Reading a nanobody interface on a bacterial SnoaL-like protein

A glycine near the end of a helix, with no side chain to shield its backbone, marks this binding site on a bacterial SnoaL-like domain-containing protein. The binder is a nanobody. All structures and binding effects here are model predictions, and experiments might show something different.

Target sequence: MAAKEVIMAYVEALGKGDVPTAFSYFSEEVQWHQPGNNQFSGLKKGADEIGKMISSMMEVSKGTFALTPNGNLMGNGNLVAMPLRFSGTIDDRKMDMSGIDLFQVEAGKITEIWLFSEDQEAEDTFWGK

Starting nanobody: EVQLVESGGGLVQPGGSLRLSCAASRFLFKVSAMYWVRQAPGKGLEWVSEISLLIPTIKYPDSVKGRFTISRDNAKNTLYLQMNSLRPEDTAVYYCAAGEMWSRPSDDLNDLDYRGQGTLVTVSS

The two are predicted to dock like this:
């Protein structure tokens, strides 16, 4: 399966609310890199740590955290860039910005992801420490 | 635990409108999608609309597309179904439902992780 097809299937599963199927595209040793200097920043190793991060993001935002694909997938070999918009509300703080997830795909599995956030200072302030 | 309570049902003439509400518990962070489903007399459950939460996606079957609109108010933890141009075949008990984030969505609507008690909509002359 080509790298873009893997990411399309991953995003489609998330868009159906089928998180288990989406996470089945992660390799056993998947690595997710959150940017910046906030409570979620840093390396997450494995689907379990990624899932805990997403659960915590949903919890602190009281279910308002959302991701929207914001453009076509762009491929370069086994790398896929996904433009996205992400948003949420925590108390009086609001976040709504663009970003890019960069995926590395090997043998039909997502092996590494880097998030790039348009306004890192705003994201750090939103999530807090 | 997620709890769902529907309201807004009633008797309406064909061509009329109703807005259903679903009050949800503050545990929405545990669910990946919310739904409206309905059960007409003597029939099984039928999917009516869906809204996914993490990647927000809204879907309708052809039977209601263009007439029904799902929406949510995150500040109030409330899901809405605006029903316009109602027809006698829309008569049913309408349920608000949700799927747990870490459970695979079921094709069997009777197996949804959370479902309210329902609100009756009757479309009749």
């Amino acid at each position: 399966m080509a790298a873009k097809e893997v990411i399309m299937a991953y995003v489609e599963a998330l868009g159906k609310g089928d998180v288990p199927t989406a996470f089945s595209y992660f390799s056993e040793e998947v690595q997710w890199h959150q940017p910046g200097n906030n409570q979620f920043s840093g390396l997450k190793k494995g689907a379990d740590e990624i899932g805990k991060m997403i659960s915590s993001m949903m919890e602190v935002s009281k279910g308002t955290f959302a991701l929207t694909p914001n453009g076509n997938l762009m491929g370069n070999g086994n790398l896929v860039a996904m433009p996205l918009r992400f948003s949420g509300t925590i108390d009086d703080r609001k976040m709504d910005m663009s970003g890019i997830d960069l995926f590395q795909v090997e043998a039909g599995k997502i092996t590494e992801i880097w998030l790039f956030s348009e306004d890192q200072e705003a994201e750090d302030t939103f999530w807090g420490k | 635990e997620v709890q769902l309570v529907e309201s807004g049902g009633g008797l309406v003439q064909p061509g009329g409108s109703l807005r259903l509400s679903c009050a949800a518990s503050r545990f929405l962070f545990k669910v990946s999608a919310m739904y409206w489903v309905r059960q007409a007399p003597g029939k099984g459950l039928e999917w009516v609309s869906e809204i996914s939460l993490l990647i927000p996606t809204i879907k309708y079957p052809d039977s209601v597309k263009g007439r029904f609109t799902i929406s949510r108010d995150n500040a109030k933890n409330t899901l809405y179904l605006q029903m316009n141009s109602l027809r006698p075949e829309d008569t049913a008990v309408y349920y608000c439902a949700a799927g747990e984030m870490w459970s695979r969505p079921s094709d069997d609507l009777n197996d949804l992780d959370y479902r309210g008690q329902g609100t009756l909509v009757t479309v009749s002359s």

Residues are numbered sequentially along each chain, without an antibody numbering scheme. The glycine is the target's Gly15, which the nanobody's CDR2 loop meets along with the strand carrying Leu67. CDR1 lies against the target's Gly17, Met58 and Glu59, and CDR3 against its Asp18, Val19 and Phe23. Each design is made from and compared with the baseline, the best design so far.

1. Problem: Binder Pro56 rests against target Ala66, and binder Ser103 grazes target Pro20. What do P56I and S103G do? Solution: The design is predicted to bind more weakly. Ile56 keeps the Ala66 contact and adds a backbone hydrogen bond to target Leu67, so the contacts do not explain the loss. Removing a proline and adding a glycine may loosen the loops.

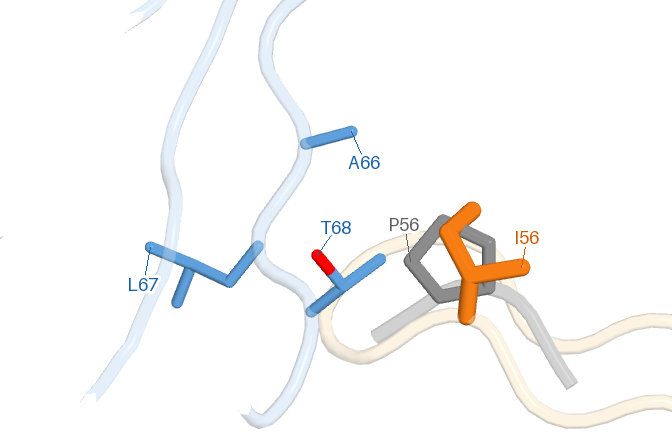
P56I near target Ala66, Leu67 and Thr68, with the old side chain gray, the new one orange and target residues blue. These views use one predicted model apiece and draw its polar contacts as dashes; the text follows the consensus of the predictions, so the two can differ.

2. Problem: Binder Phe29 touches target Met58 and Glu59, while Trp102 in CDR3 touches target Val19, Phe23 and Gly51 and hydrogen-bonds to Ser55. How do F29H and W102Y fare? Solution: Predicted binding is weaker. His29 keeps both partners, but Tyr102 keeps only Gly51, and binder Met101 loses target Met58. The smaller ring at 102 is a plausible cause, though neither mutation is tested alone.

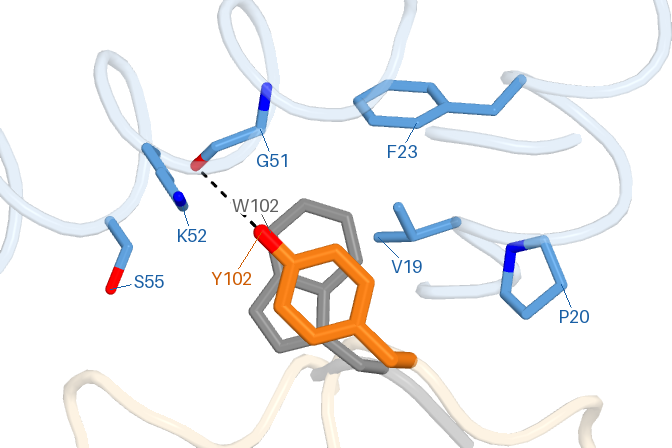
W102Y among target Val19, Phe23, Gly51 and Ser55.

3. Problem: Binder Leu53 only brushes target Phe65 and Ala66, as binder Ser103 does target Pro20. What follows from L53W with S103L? Solution: This variant is predicted to bind far more weakly and cannot be placed reliably on the target. Added bulk may disturb either loop, but the light original contacts offer little explanation.

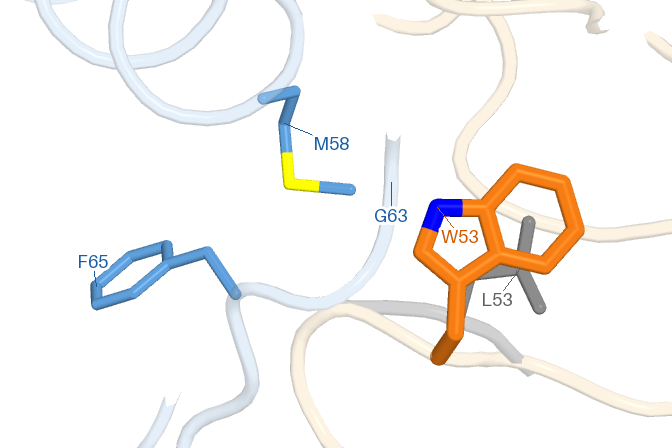
L53W with target Met58, Gly63 and Phe65.

4. Problem: Binder Ile55 sits against target Leu14, Gly15 and Leu67, and binder Pro105 against target Asp18. What happens with I55T and P105K? Solution: Much weaker binding is predicted, with no dependable bound structure. Threonine may be too small and polar for this hydrophobic patch, or CDR3 may need its proline.

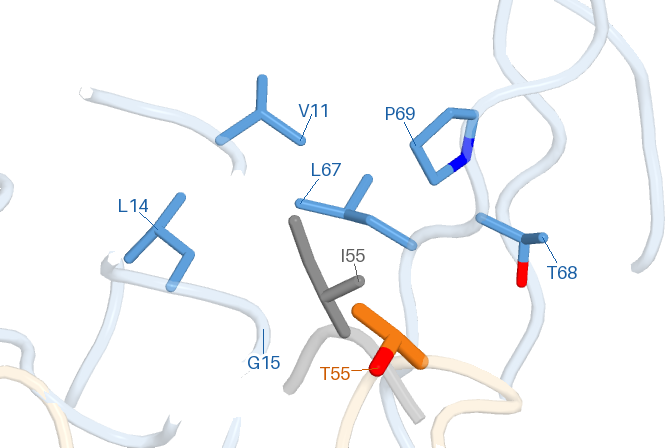
I55T laid onto the baseline's pose, near target Leu14, Gly15 and Leu67.

5. Problem: What if the same two binder residues, facing target Leu14, Gly15, Leu67 and Asp18, take the hydrophobic mutations I55F and P105V? Solution: The nanobody is again predicted to bind far more weakly, and its position is uncertain. Hydrophobicity alone seems insufficient. The rigid ring, the lost proline or both could be responsible.

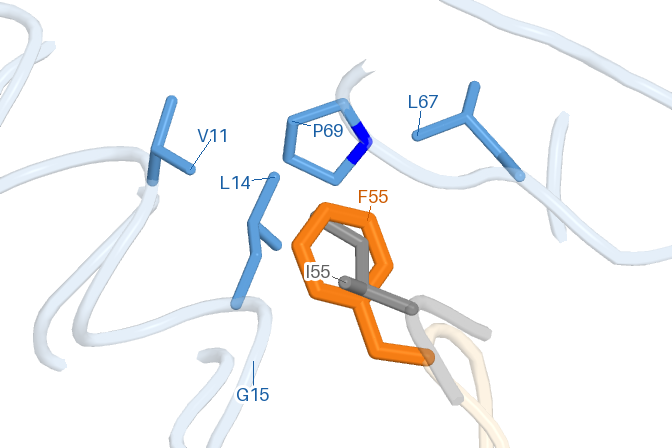
I55F with target Val11, Leu14, Leu67 and Pro69.

6. Problem: Binder Leu53 in CDR2 makes only glancing contact with target Phe65 and Ala66. How does L53D fare alone? Solution: Predicted binding becomes far weaker, and no trustworthy complex emerges. The contacts do not account for this. Leucine may support the shape of CDR2 in a way that a charged side chain cannot.

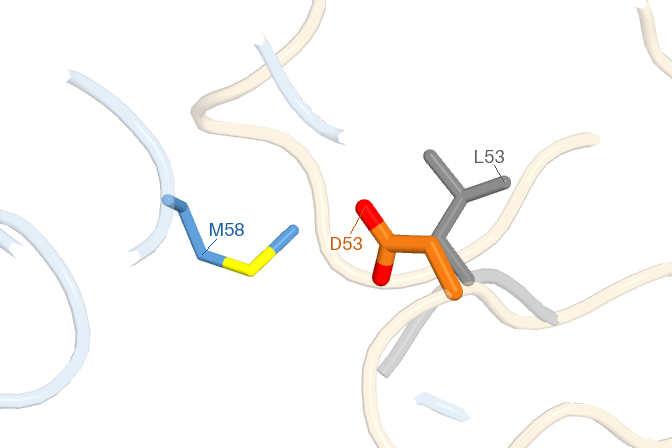
L53D with target Met58.

7. Problem: Binder Ile55 presents a branched side chain to target Leu14, Gly15 and Leu67. What does I55M change? Solution: The design is predicted to bind more tightly and becomes the baseline. Met55 keeps those partners and also reaches target Val11 and Pro69. Its longer, flexible chain probably fills the hydrophobic space between helix and strand more completely.

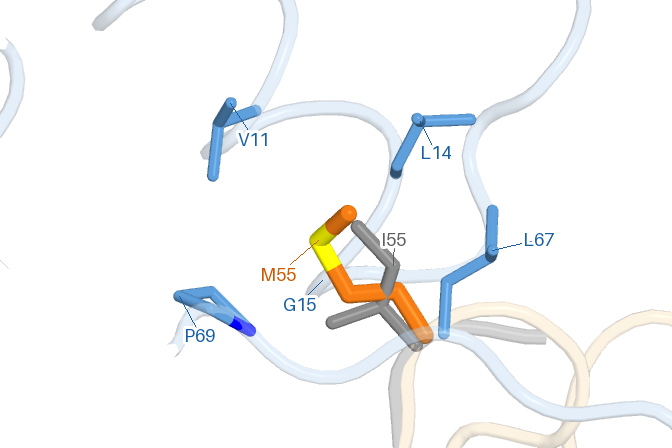
I55M among target Val11, Leu14, Gly15, Leu67 and Pro69.

8. Problem: Binder Leu54 lies against target Phe65 and Leu67 and shares a backbone hydrogen bond with the latter. What is the effect of L54W? Solution: The variant is predicted to bind much more weakly. Trp54 keeps the hydrogen bond and touches target Leu14, Ile54 and Phe65. In CDR3, however, Met101 loses target Val19 and Met58, and Trp102 loses its bond to target Ser55. The large ring seems to gain room at that loop's expense.

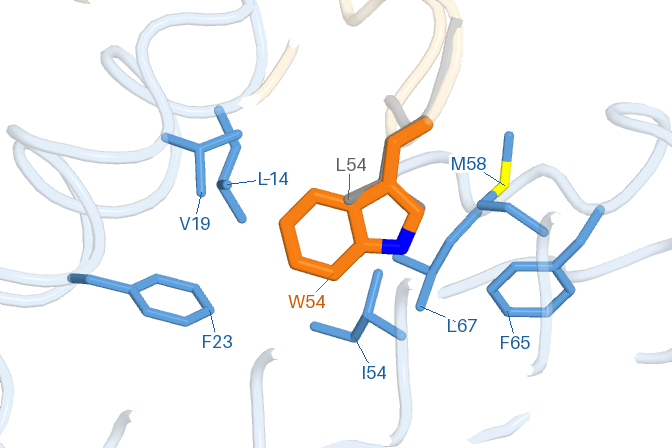
L54W among target Leu14, Ile54, Met58, Phe65 and Leu67.

9. Problem: Binder Phe29 meets target Met58 and Glu59, and binder Leu54 meets target Phe65 and Leu67. What comes of F29V with L54D? Solution: Binding is predicted to be far weaker, with no reliable arrangement of the two proteins. Burying a carboxylate among hydrophobic residues is probably costly, although F29V may contribute.

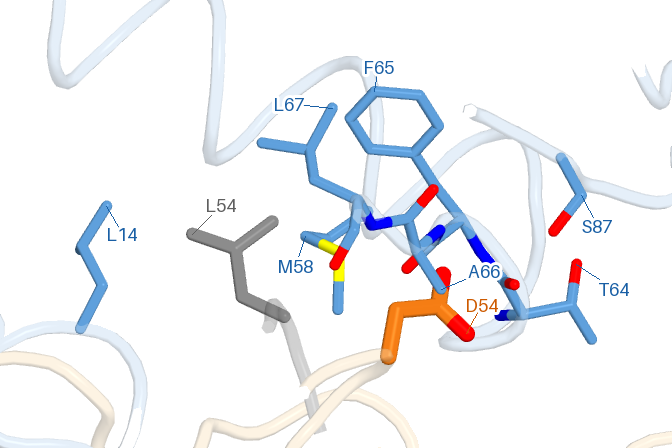
L54D laid onto the baseline's pose, near target Leu14, Phe65 and Leu67.

10. Problem: Binder Ser52 hydrogen-bonds to the backbone of target Gly15. How does S52D compare? Solution: This single mutation is predicted to make the nanobody bind far more weakly, and its placement becomes unclear. Serine can donate a hydrogen bond to a backbone carbonyl, whereas a larger, negatively charged aspartate cannot and is probably repelled.

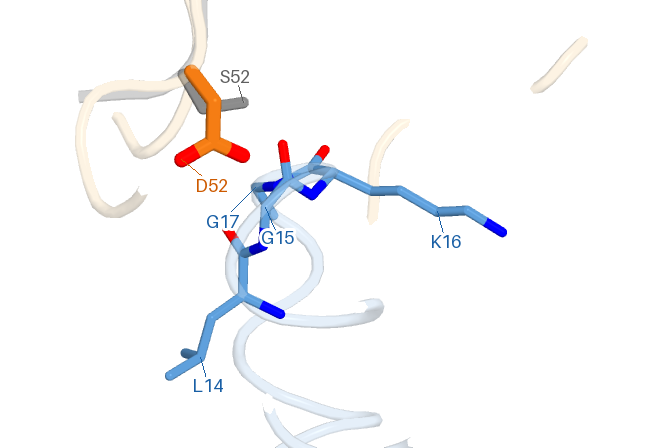
S52D laid onto the baseline's pose, near target Gly15, Lys16 and Gly17.

11. Problem: Binder Leu53 skims target Phe65 and Ala66, while binder Met55 touches target Val11, Leu14, Gly15, Leu67 and Pro69. What do L53Q and M55L do? Solution: The prediction is much weaker binding, without a settled complex. Leucine may lack methionine's reach, but every design that replaces Leu53 has fared badly, so M55L cannot be singled out.

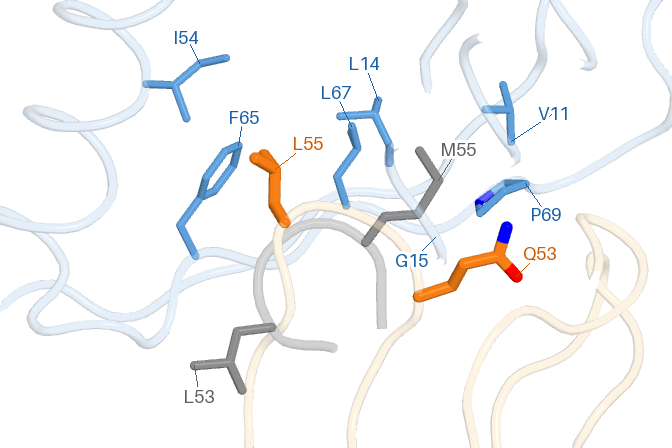
M55L and L53Q with target Val11, Leu14, Phe65 and Leu67.

12. Problem: Binder Met55 occupies the patch around target Leu14 and Leu67, and binder Pro56 touches target Ala66. What about M55K with P56Y? Solution: The design is predicted to bind far more weakly, and its contacts cannot be read with confidence. Lysine has the length for this patch but brings a charge, and losing proline may also unsettle CDR2.

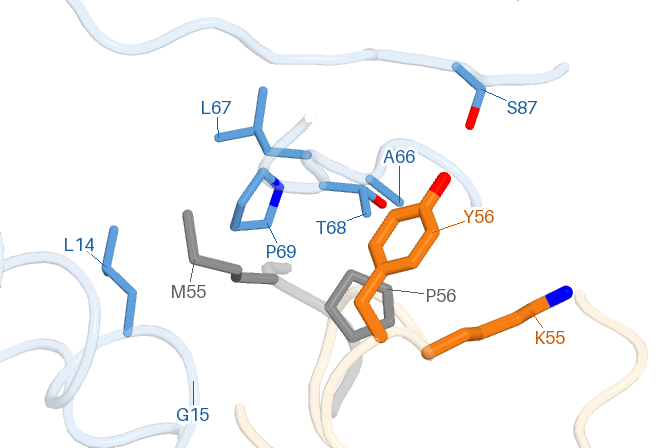
M55K and P56Y laid onto the baseline's pose, near target Leu14, Ala66 and Leu67.

13. Problem: Binder Ser52 bonds to target Gly15, and binder Met55 spans the patch from target Val11 to Pro69. Where do S52G and M55F lead? Solution: Weaker binding is predicted. Gly52 makes no lasting contact, and Phe55 touches only target Leu14 and Leu67. Both the missing hydroxyl and a less adaptable side chain at 55 could matter.

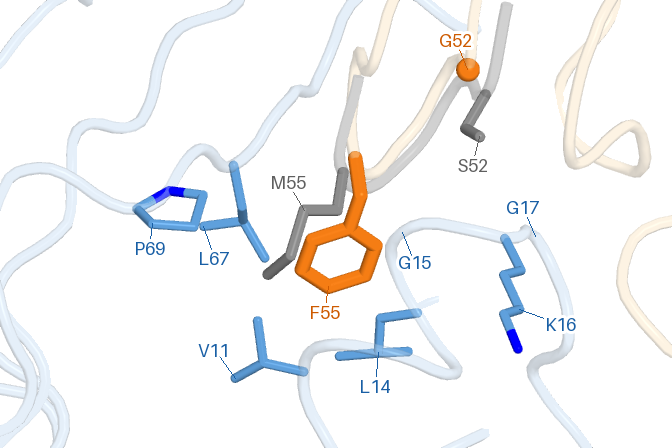
M55F and S52G with target Leu14, Gly15, Gly17 and Leu67.

14. Problem: Binder Phe29 leans on target Met58 and Glu59, and binder Thr57 on target Gly15. What results from F29S with T57R? Solution: The variant is predicted to bind more tightly, and both mutations join the baseline. Ser29 keeps its partners and hydrogen-bonds to Glu59. Arg57 retains Gly15 and forms a salt bridge with target Glu12, while binder Phe27 gains contact with target Lys62. Polar partners for the two glutamates may explain the gain, but the mutations' shares are unknown.

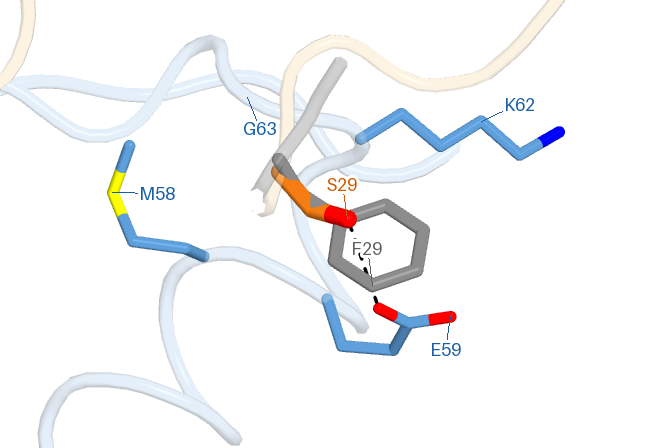
F29S near target Met58, Glu59, Lys62 and Gly63.

15. Problem: Binder Phe27 in CDR1 touches target Lys62, and Glu50 in CDR2 just reaches target Lys16. How do F27I and E50M fare? Solution: Tighter binding is predicted, making this the baseline. Ile27 has no persistent contact, and Met50 merely grazes target Gly15. Binder Ser29 now meets Lys62 and binder Arg57 settles against target Glu12, while binder Met55 loses Gly15. These small shifts do not clearly explain the gain, which may be indirect.

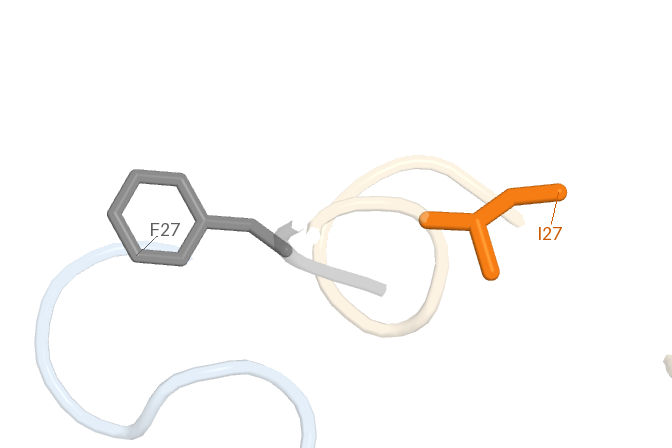
F27I, with the previous binder laid onto the new pose.

16. Problem: Binder Ser32 touches target Gly17 and bonds to its backbone, while binder Arg57 touches target Gly15 and pairs with Glu12. What happens with S32Q and R57Y? Solution: The nanobody is predicted to bind far more weakly. Gln32 preserves the Gly17 interactions, but Tyr57 keeps only Gly15, and binder Pro56 loses a contact with target Thr68. The missing salt bridge is the likeliest cause, though R57Y is not tested alone.

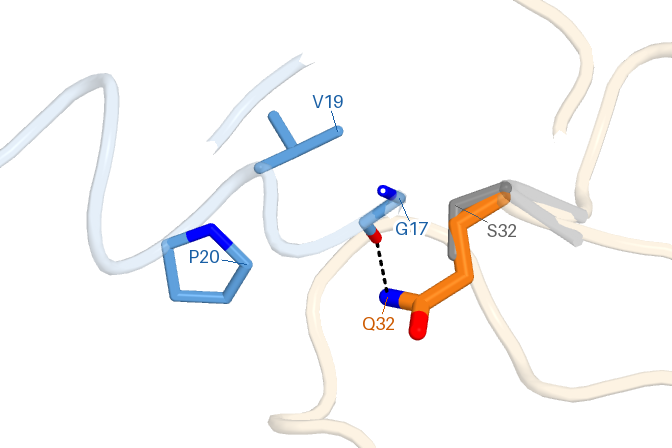
S32Q near target Gly17, Val19 and Pro20.

17. Problem: Binder Ser52 bonds to target Gly15, and binder Leu54 nestles against target Ile54, Phe65 and Leu67. What do S52D and L54F do together? Solution: Predicted binding is far weaker, with no credible bound position. S52D alone had this effect on an earlier baseline, so the result says little about phenylalanine at 54.

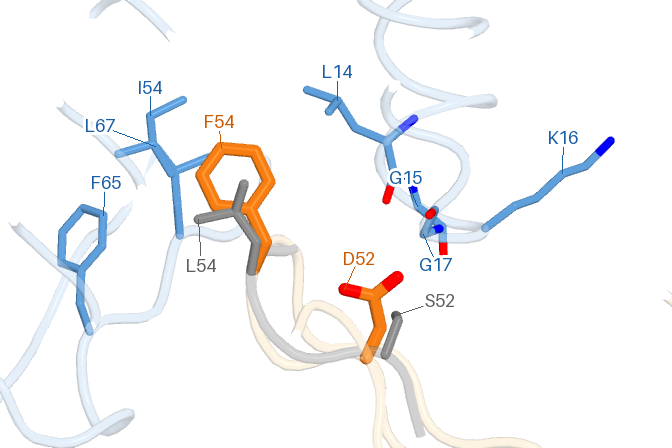
L54F and S52D with target Gly15, Ile54, Phe65 and Leu67.

Design 15 is the best overall. It carries F27I, F29S, E50M, I55M and T57R, has a confidently modelled interface, and is predicted to bind far more tightly than the starting nanobody.

Final nanobody: EVQLVESGGGLVQPGGSLRLSCAASRILSKVSAMYWVRQAPGKGLEWVSMISLLMPRIKYPDSVKGRFTISRDNAKNTLYLQMNSLRPEDTAVYYCAAGEMWSRPSDDLNDLDYRGQGTLVTVSS

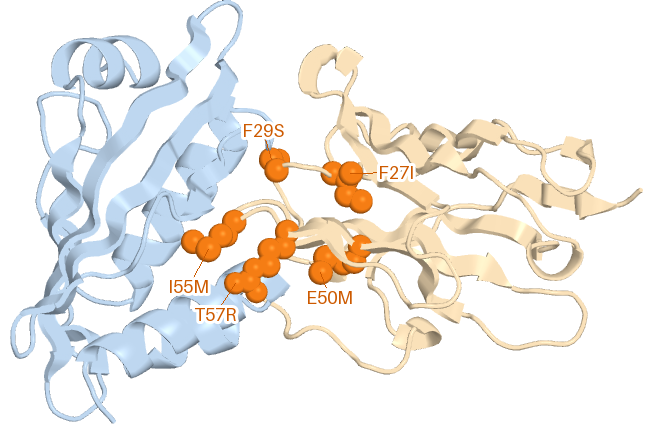
The final complex, with the target pale blue, the binder pale orange and side chains that differ from the start as orange spheres.

The predictions favor a binder whose CDR2 fits closely between the target's helix and strand. Binder Ser52 offers a small hydrogen-bond donor to target Gly15. Binder Leu54 supplies a medium-sized hydrophobic side chain and a backbone bond to target Leu67, and binder Met55 reaches flexibly to target Val11 and Pro69. A positive charge at binder position 57 appears to suit target Glu12.

Around this core, the favored binder places Ser29 against target Met58 and Lys62, Ser32 at target Gly17, and the hydrophobic Met101 and Trp102 over target Val19. Its Ile27 and Met50 are supported only as a pair. The predictions also favor keeping binder Leu53 despite its light contact and, less certainly, Pro56 and Pro105. They disfavor aspartate at binder positions 52 and 53 and tryptophan at 54. Paired mutations further suggest avoiding a charge at 54, polar or aromatic side chains at 55, and a smaller ring at 102.